Edits to a minibinder against a Sphingomonas EVE domain protein

The target was an EVE domain-containing protein from Sphingomonas.

Target sequence: MAYWFLRSEPEVYGWDHLVKDKVTEWDGIRNYTARNFLKDMQVGDRAILYHSNTEKACAGVMEITRTWQPDGEKGDWASVQVKPVAPLEHHVTLAEMKAEPRLAKIEVLRQSRLSVTPVRDDEWKVLMEMAKG

Starting binder sequence: SKKLPDDKYYMIENLADAVMDKFLVKYDVDEVEDFYDKRKKKAKKNQTEDSVLKFFDDVIEKMDKVGKEKGLKGYEKYINQLKEVRKLVNQ

The predicted pose of the binder on its target:
């Protein structure tokens, strides 16, 4: 099982939209590195949904329900299918993540322009501890 | 102004984002990050050679201004890298 960090503007597509939809295609990714991470995902992988823009905080846990397929008619882009698993009790903020030494090397803080990044097992455990409010 | 095809636009955007990631990791200047994001959205709305060239010019100017104001050491190499990416817009 691998872990991922997926970023979205909550007013465009956030946790509440995902819960209402029950399943969605995670599409529209147009960064080559993020596209490669999507192609590495496997069914059963877990991901944090991070609300960017105004909230800047982790909102919930998702699960990958289908491996990648082409996104759009042109280019080598990818999308995956996801479903919600559970909301986080505490929405771990970007500021809290930056202040946590155990997350010093987490990829989302090192490549902040990427909407899809990997999370190591040890980093996931830290994030889940922080989310317990 | 000439419209940039999506594949060329995304190639240029990806390269610019990679440079900006390195700059922001090293200096952590929220003011530049916010400016970059706003100007990128504006440039993408038109997605023309002129709008993307203006984005580069505005971002480079902002980076240099903040770099001087805050005494950032070595910021100029990131400006030079953005100038190299800018050259791709009308090739």
């Amino acid at each position: 099982m691998a872990y991922w960090f997926l970023r979205s503007e909550p007013e465009v597509y956030g946790w509440d939209h995902l819960v209402k939809d029950k399943v969605t295609e995670w599409d529209g990714i147009r960064n080559y590195t993020a596209r490669n991470f999507l192609k590495d995902m496997q069914v059963g992988d877990r991901a944090i949904l991070y609300h960017s823009n105004t909230e800047k905080a982790c909102a919930g846990v998702m699960e990958i329900t289908r491996t990648w397929q082409p996104d759009g008619e042109k280019g080598d882009w990818a999308s995956v299918q996801v479903k919600p698993v559970a909301p986080l009790e505490h929405h771990v903020t970007l500021a809290e993540m930056k202040a946590e030494p155990r997350l010093a090397k987490i990829e989302v803080l090192r490549q902040s322009r990427l909407s899809v990044t990997p999370v190591r097992d040890d980093e996931w455990k830290v994030l889940m501890e922080m989310a317990k409010g | 102004s000439k419209k940039l095809p999506d594949d060329k636009y995304y190639m240029i955007e990806n390269l610019a984002d990679a440079v900006m990631d390195k700059f922001l990791v090293k200096y952590d200047v929220d003011e530049v990050e916010d400016f970059y994001d706003k100007r990128k959205k504006k440039a993408k709305k038109n997605q023309t050679e002129d709008s993307v060239l203006k984005f580069f010019d505005d971002v480079i100017e902002k980076m240099d201004k903040v770099g001087k104001e805050k005494g950032l050491k070595g910021y100029e190499k990131y400006i030079n890298q953005l100038k190299e990416v800018r050259k791709l817009v009308n090739q």

All structures and binding outcomes described here came from computation, and none was measured.

Round 1 combined Tyr10Lys and Asp37Asn, and the pair was predicted to be very harmful. In the starting design, Tyr10 on the binder's first helix lay against target Arg30 and Trp77, while Asp37 on the second helix formed a salt bridge with target Arg113. The variant could not be placed reliably on the target. Adding a positive charge near one arginine and removing a negative charge from another could each have contributed.

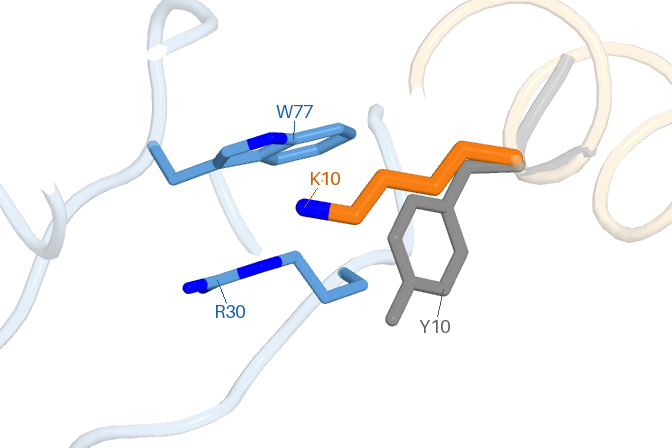
Tyr10Lys overlaid on the earlier design's pose near target Arg30 and Trp77, with the old side chain in gray, the new one in orange and target residues in blue. These views use one predicted model apiece and draw its polar contacts as dashes; the discussion ignores those that don't recur across predictions.

In round 2, Asp17Leu and Asp21Gly, both in the first helix, were computed to be strongly unfavorable. Asp17 had rested against target Arg113. Asp21 had contacted target Gln111 and Arg113 and made hydrogen bonds to Ser112 and to the backbone of Ser112 and Arg113. No dependable binding arrangement emerged for the variant. Neither replacement offered a carboxylate, and glycine may also have loosened the helix.

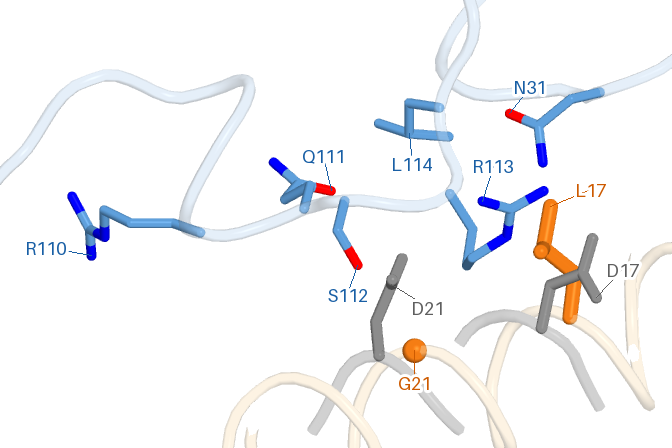
Asp17Leu and Asp21Gly with target Asn31 and the stretch from Arg110 to Leu114.

Round 3 tested Asn14Glu, which was predicted to be helpful. Asn14, in the first helix, had lain against target Asn31 and Tyr32, with hydrogen bonds to Asn31 and the backbone of Arg30 and Tyr32. Glutamate kept the packing and the Tyr32 backbone bond, and exchanged the other bonds for ones to the side chain and backbone of target Thr33. Its longer reach probably let it cap the start of this target helix, where exposed backbone NH groups suit a negative charge. The variant became the working design.

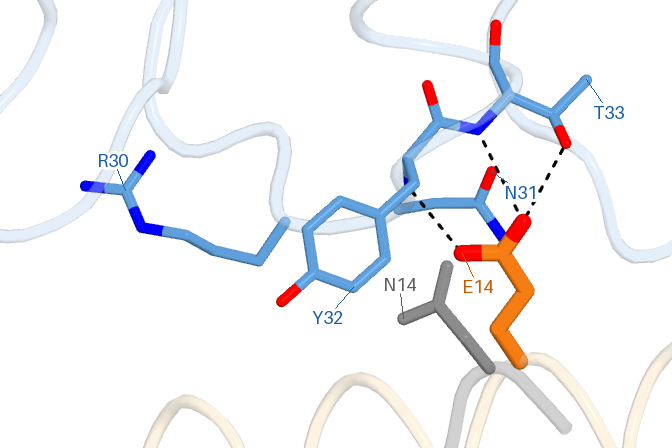
Asn14Glu beside target Arg30, Asn31, Tyr32 and Thr33.

Leu82Met, in round 4, was predicted to be harmless but brought no clear gain. Neither side chain at this position in the binder's fourth helix made lasting contact with the target, consistent with a neutral exchange of similar hydrophobic residues. The working design kept Leu82.

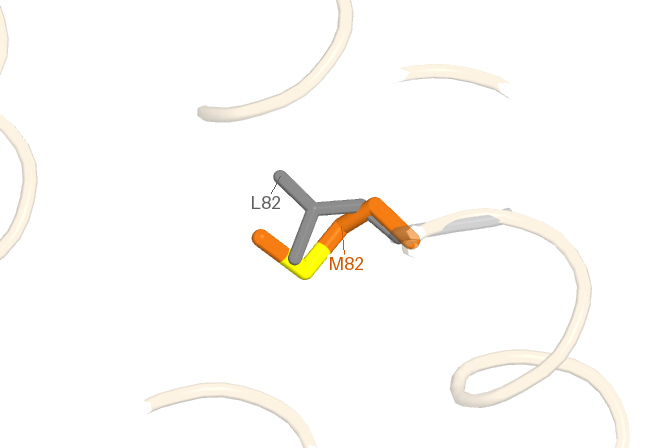
Leu82Met, with no target residue near enough to be drawn.

Round 5 made the single edit Asp17Ile, and it was computed to be highly unfavorable. Isoleucine still lay against target Arg113, as aspartate had, but the salt bridge that binder Asp21 made to that arginine in the working design was lost. Nonpolar contact therefore seemed insufficient here, and Asp17 may have helped hold the arginine where Asp21 could pair with it.

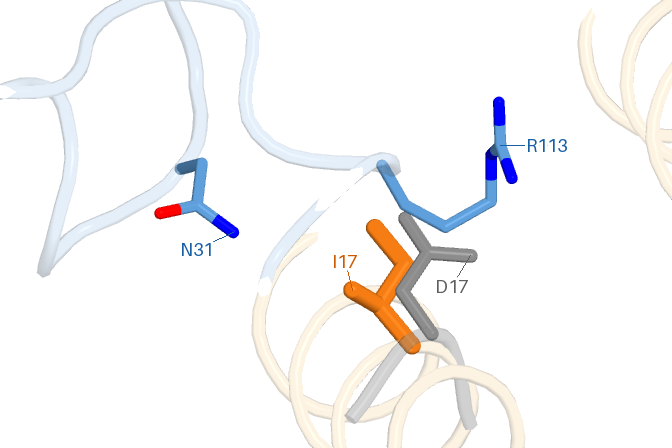
Asp17Ile with target Asn31 and Arg113.

The edit in round 6, Asp21Ala, was predicted to be severely harmful. A methyl group could reproduce neither the hydrogen bonds to target Ser112 and the neighboring backbone nor the salt bridge to Arg113, and the variant had no reliable placement. Because this edit stood alone, it pointed to Asp21 as an anchor on that target loop.

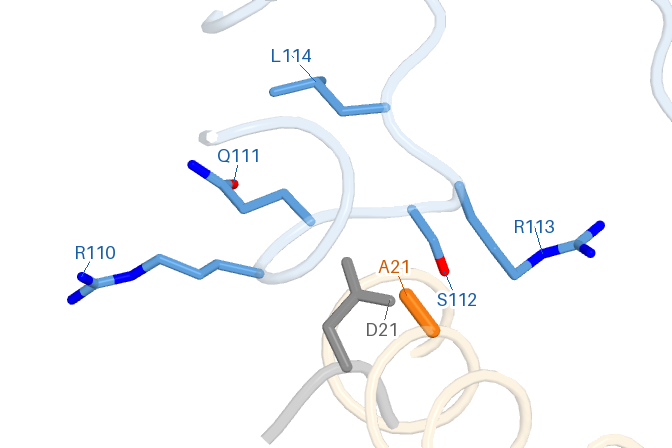
Asp21Ala next to target residues Arg110 through Leu114.

In round 7, Tyr10Asn was computed to be roughly neutral. Asparagine retained the contact with target Trp77 but gave up the one with Arg30, suggesting that an aromatic ring was not essential at this position in this design. The edit was not carried forward.

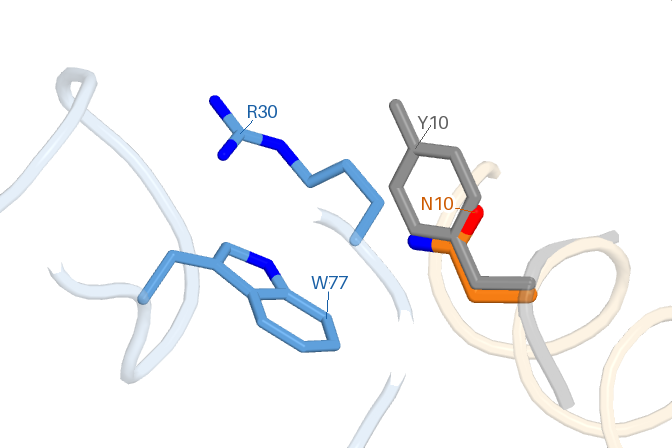
Tyr10Asn with target Arg30 and Trp77.

Round 8 paired Asp7Glu with Asp30Glu, a combination computed to be favorable. Asp7, in the first helix, had only grazed target Tyr32, and Glu7 added similarly faint contacts with target Lys74 through Trp77. In the second helix, Asp30 had lacked a stable partner, whereas Glu30 formed a salt bridge with target Lys56. The extra methylene plausibly brought the charge within reach of the lysine, although the two edits were not separated. Both entered the working design.

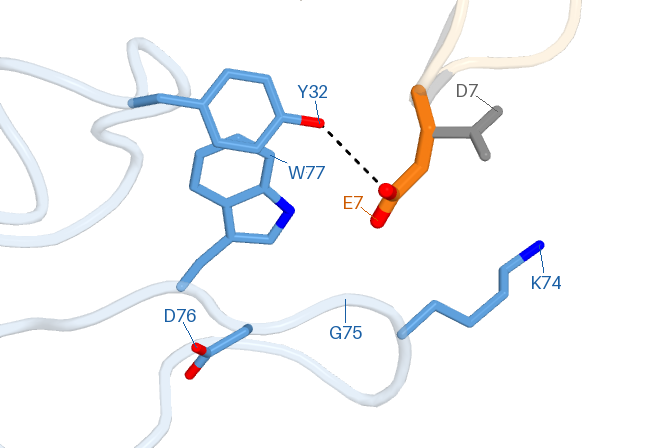
Asp7Glu near target Tyr32, Lys74, Gly75, Asp76 and Trp77.

Ala18Lys and Lys73Glu followed in round 9 and together were predicted to be helpful. Ala18, in the first helix, had made no persistent target contact, and Lys18 only brushed target Thr33. Position 73, in a binder loop, had no steady partner on the target before or after. These contacts did not explain the gain. Both edits were carried forward.

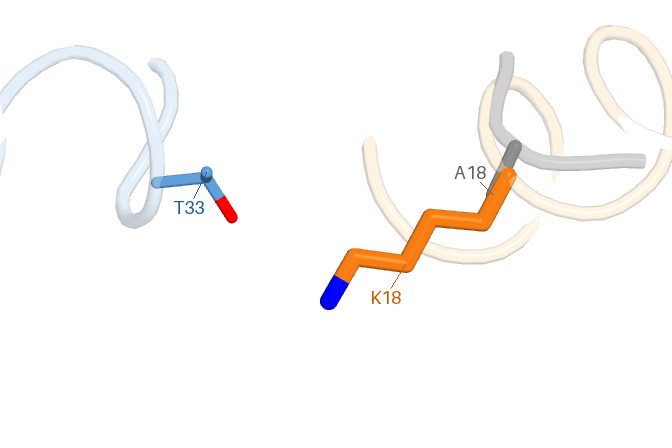
Ala18Lys and target Thr33.

Round 10 introduced Asp17Tyr and Glu33Arg, which were computed to be strongly unfavorable. Both original residues had lain against target Arg113, with Glu33 supplying a salt bridge from the second helix. The variant yielded no trustworthy complex. A bulky ring and a positive charge in place of two acids probably made the site inhospitable to the arginine, though the share of each edit was unknown.

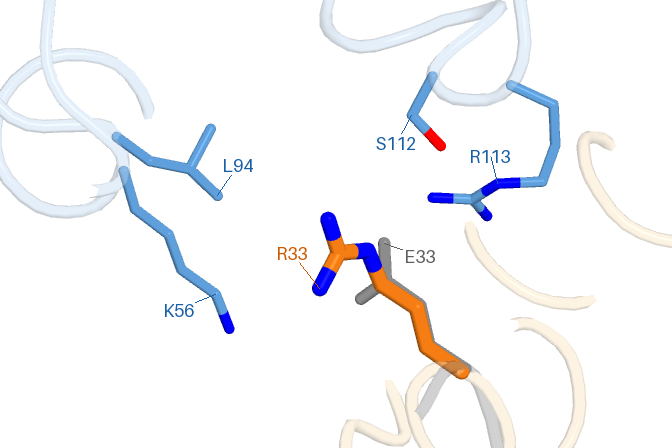
Glu33Arg overlaid on the earlier design's pose, with target Lys56, Leu94, Ser112 and Arg113.

In round 11, Asp21Tyr was predicted to be very harmful. As with alanine, the binder could no longer be positioned with confidence. Tyrosine can form hydrogen bonds, but its large, uncharged side chain apparently could not stand in for a compact carboxylate against target Ser112 and Arg113. Small and large replacements thus fared alike.

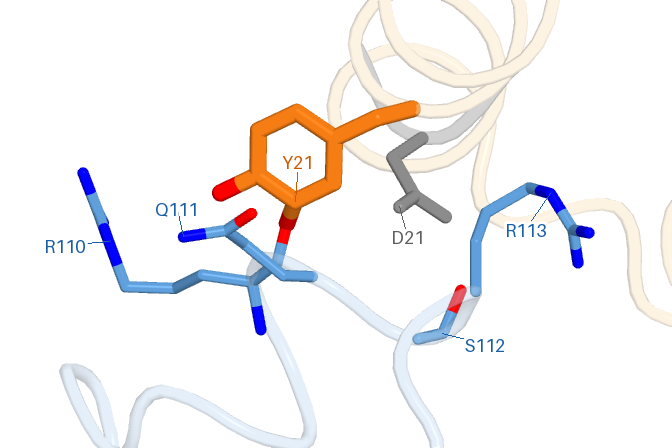
Asp21Tyr with target Arg110, Gln111, Ser112 and Arg113.

Tyr10Ile, the edit of round 12, was computed to be unfavorable. Isoleucine preserved the packing with target Arg30 and Trp77 and also reached Tyr32, so the contacts did not account for the decline. Touching more of the target did not by itself improve predicted binding, and Tyr10 stayed.

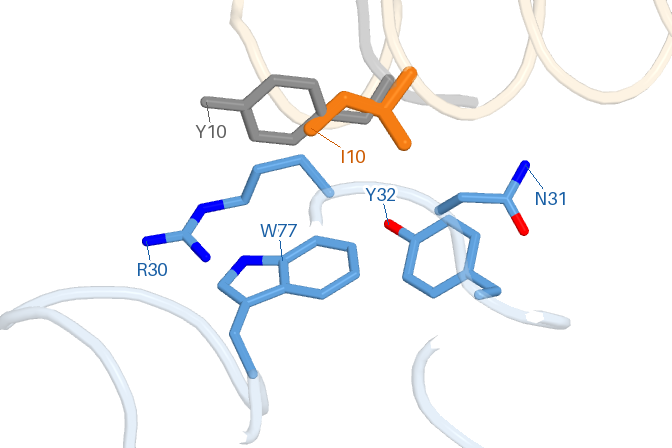
Tyr10Ile among target Arg30, Asn31, Tyr32 and Trp77.

Round 13 combined Glu7Ser with Asp37Leu and was predicted to be highly harmful. Glu7 had lightly touched target Tyr32, Gly75 and Trp77, and serine kept only the first of these. Leu37 lost the salt bridge to target Arg113 without forming any stable contact in its place, and binder Tyr36 also ceased to lie against that arginine. The losses around Arg113 seemed the likelier cause, but neither edit was tested alone.

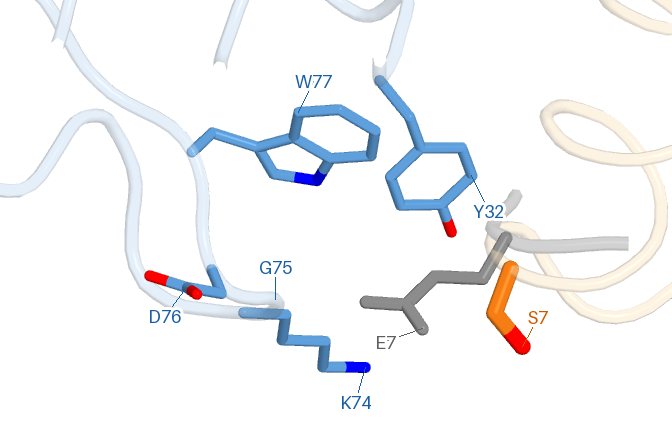
Glu7Ser near target Tyr32 and Lys74 through Trp77.

In round 14, Tyr10Ser was computed to be strongly unfavorable. Serine still contacted target Trp77 and replaced the packing against Arg30 with a hydrogen bond to its backbone. Lost packing was not a sufficient explanation, since asparagine had given up the same contact at no clear cost, albeit in an earlier working design. The preferences at this position followed no simple rule of size or polarity.

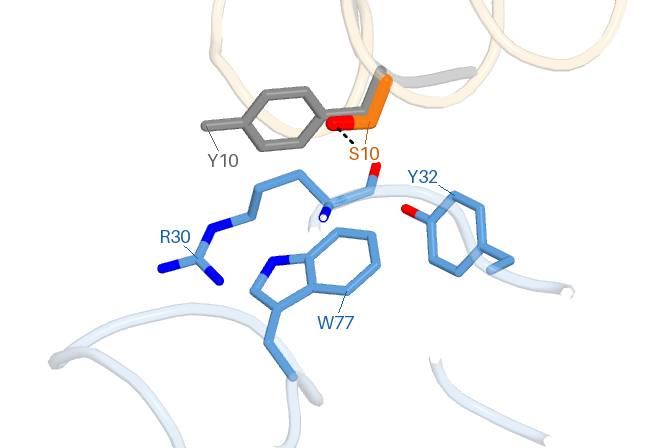
Tyr10Ser with target Arg30, Tyr32 and Trp77.

Round 15 restored two starting residues through Glu7Asp and Glu14Asn, and this was predicted to be very harmful. Asp7 kept only a marginal contact with target Tyr32. Asn14 returned to its original hydrogen bonds with target Asn31 and the backbone of Arg30 and Tyr32, giving up those to Thr33. The result agreed with the benefit of Glu14 seen in round 3, although the shorter side chain at position 7 may also have mattered.

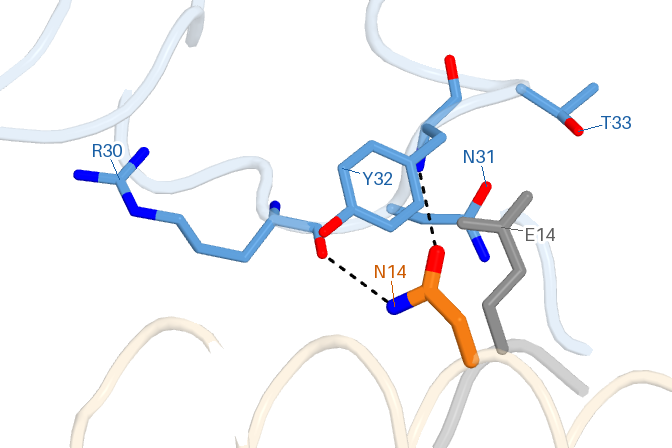
Glu14Asn beside target Arg30, Asn31, Tyr32 and Thr33.

Leu24Arg and Asp28Leu, in round 16, were computed to be highly unfavorable. Leu24, in the first helix, had just skimmed target Ser112 and Arg113. Arginine there gained a hydrogen bond to Ser112 but placed a positive charge close to Arg113, while Leu28, in the following binder loop, lost the salt bridge to target Lys98. Elsewhere, binder Met20 came to rest against Arg113 and binder Lys40 brought another like charge near it. Binder Asp21 lost its hydrogen bonds to the target backbone, and Glu30 its salt bridge to target Lys56. The pair of edits appeared to disturb the interface well beyond their own positions, and neither was kept.

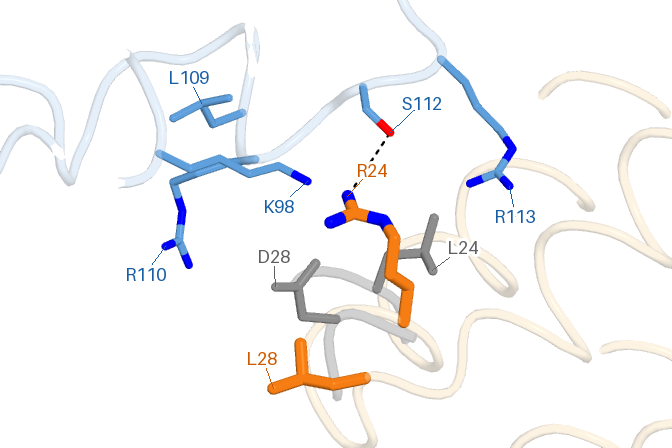
Leu24Arg and Asp28Leu with target Lys98, Leu109, Arg110, Ser112 and Arg113.

The best design overall was the working design established in round 9, carrying Asp7Glu, Asn14Glu, Ala18Lys, Asp30Glu and Lys73Glu. It was computed to be far more favorable than the starting design, and its interface was predicted with confidence.

Final binder sequence: SKKLPDEKYYMIEELADKVMDKFLVKYDVEEVEDFYDKRKKKAKKNQTEDSVLKFFDDVIEKMDKVGKEKGLEGYEKYINQLKEVRKLVNQ

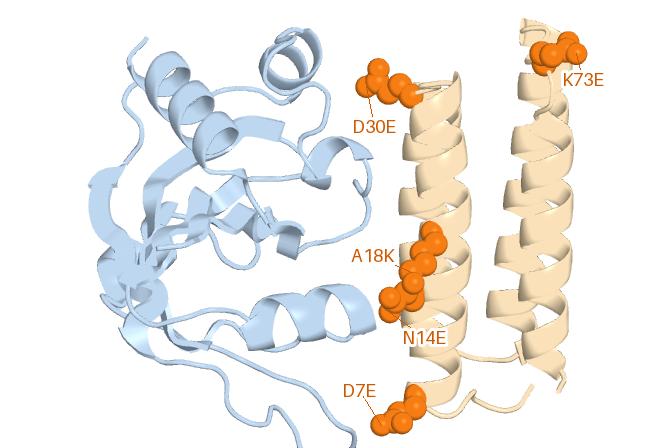
The whole final complex, with the target in pale blue, the binder in pale orange and the side chains that differ from the start as orange spheres.

Taken together, the predictions favored an acidic binder face built around target Arg113. They called for aspartate at binder position 21, pairing with the arginine and hydrogen bonding to its loop, and for aspartate at position 17, where hydrophobic packing was no substitute. Binder Glu33 and Asp37 added salt bridges and Tyr36 added packing, although those two acids were changed only in paired edits and Tyr36 was never changed. At a second site, the predictions favored glutamate at binder position 14, long enough to reach target Thr33 and the backbone at the start of its helix. Nearby, binder Tyr10 lay against target Arg30 and Trp77, and asparagine was the only tolerated replacement among those tried.

Around these sites, the favored design had Val25 against target Arg110 and salt bridges from binder Asp28, Glu30 and Lys41 to target Lys98, Lys56 and Glu9, respectively. Binder Glu7, Lys18 and Glu73 arrived in favorable pairs but had no clear interface role. The predictions argued against isoleucine or serine at position 10, against replacing the acids around Arg113 with uncharged residues, and against combinations of edits that brought positive charge close to that arginine.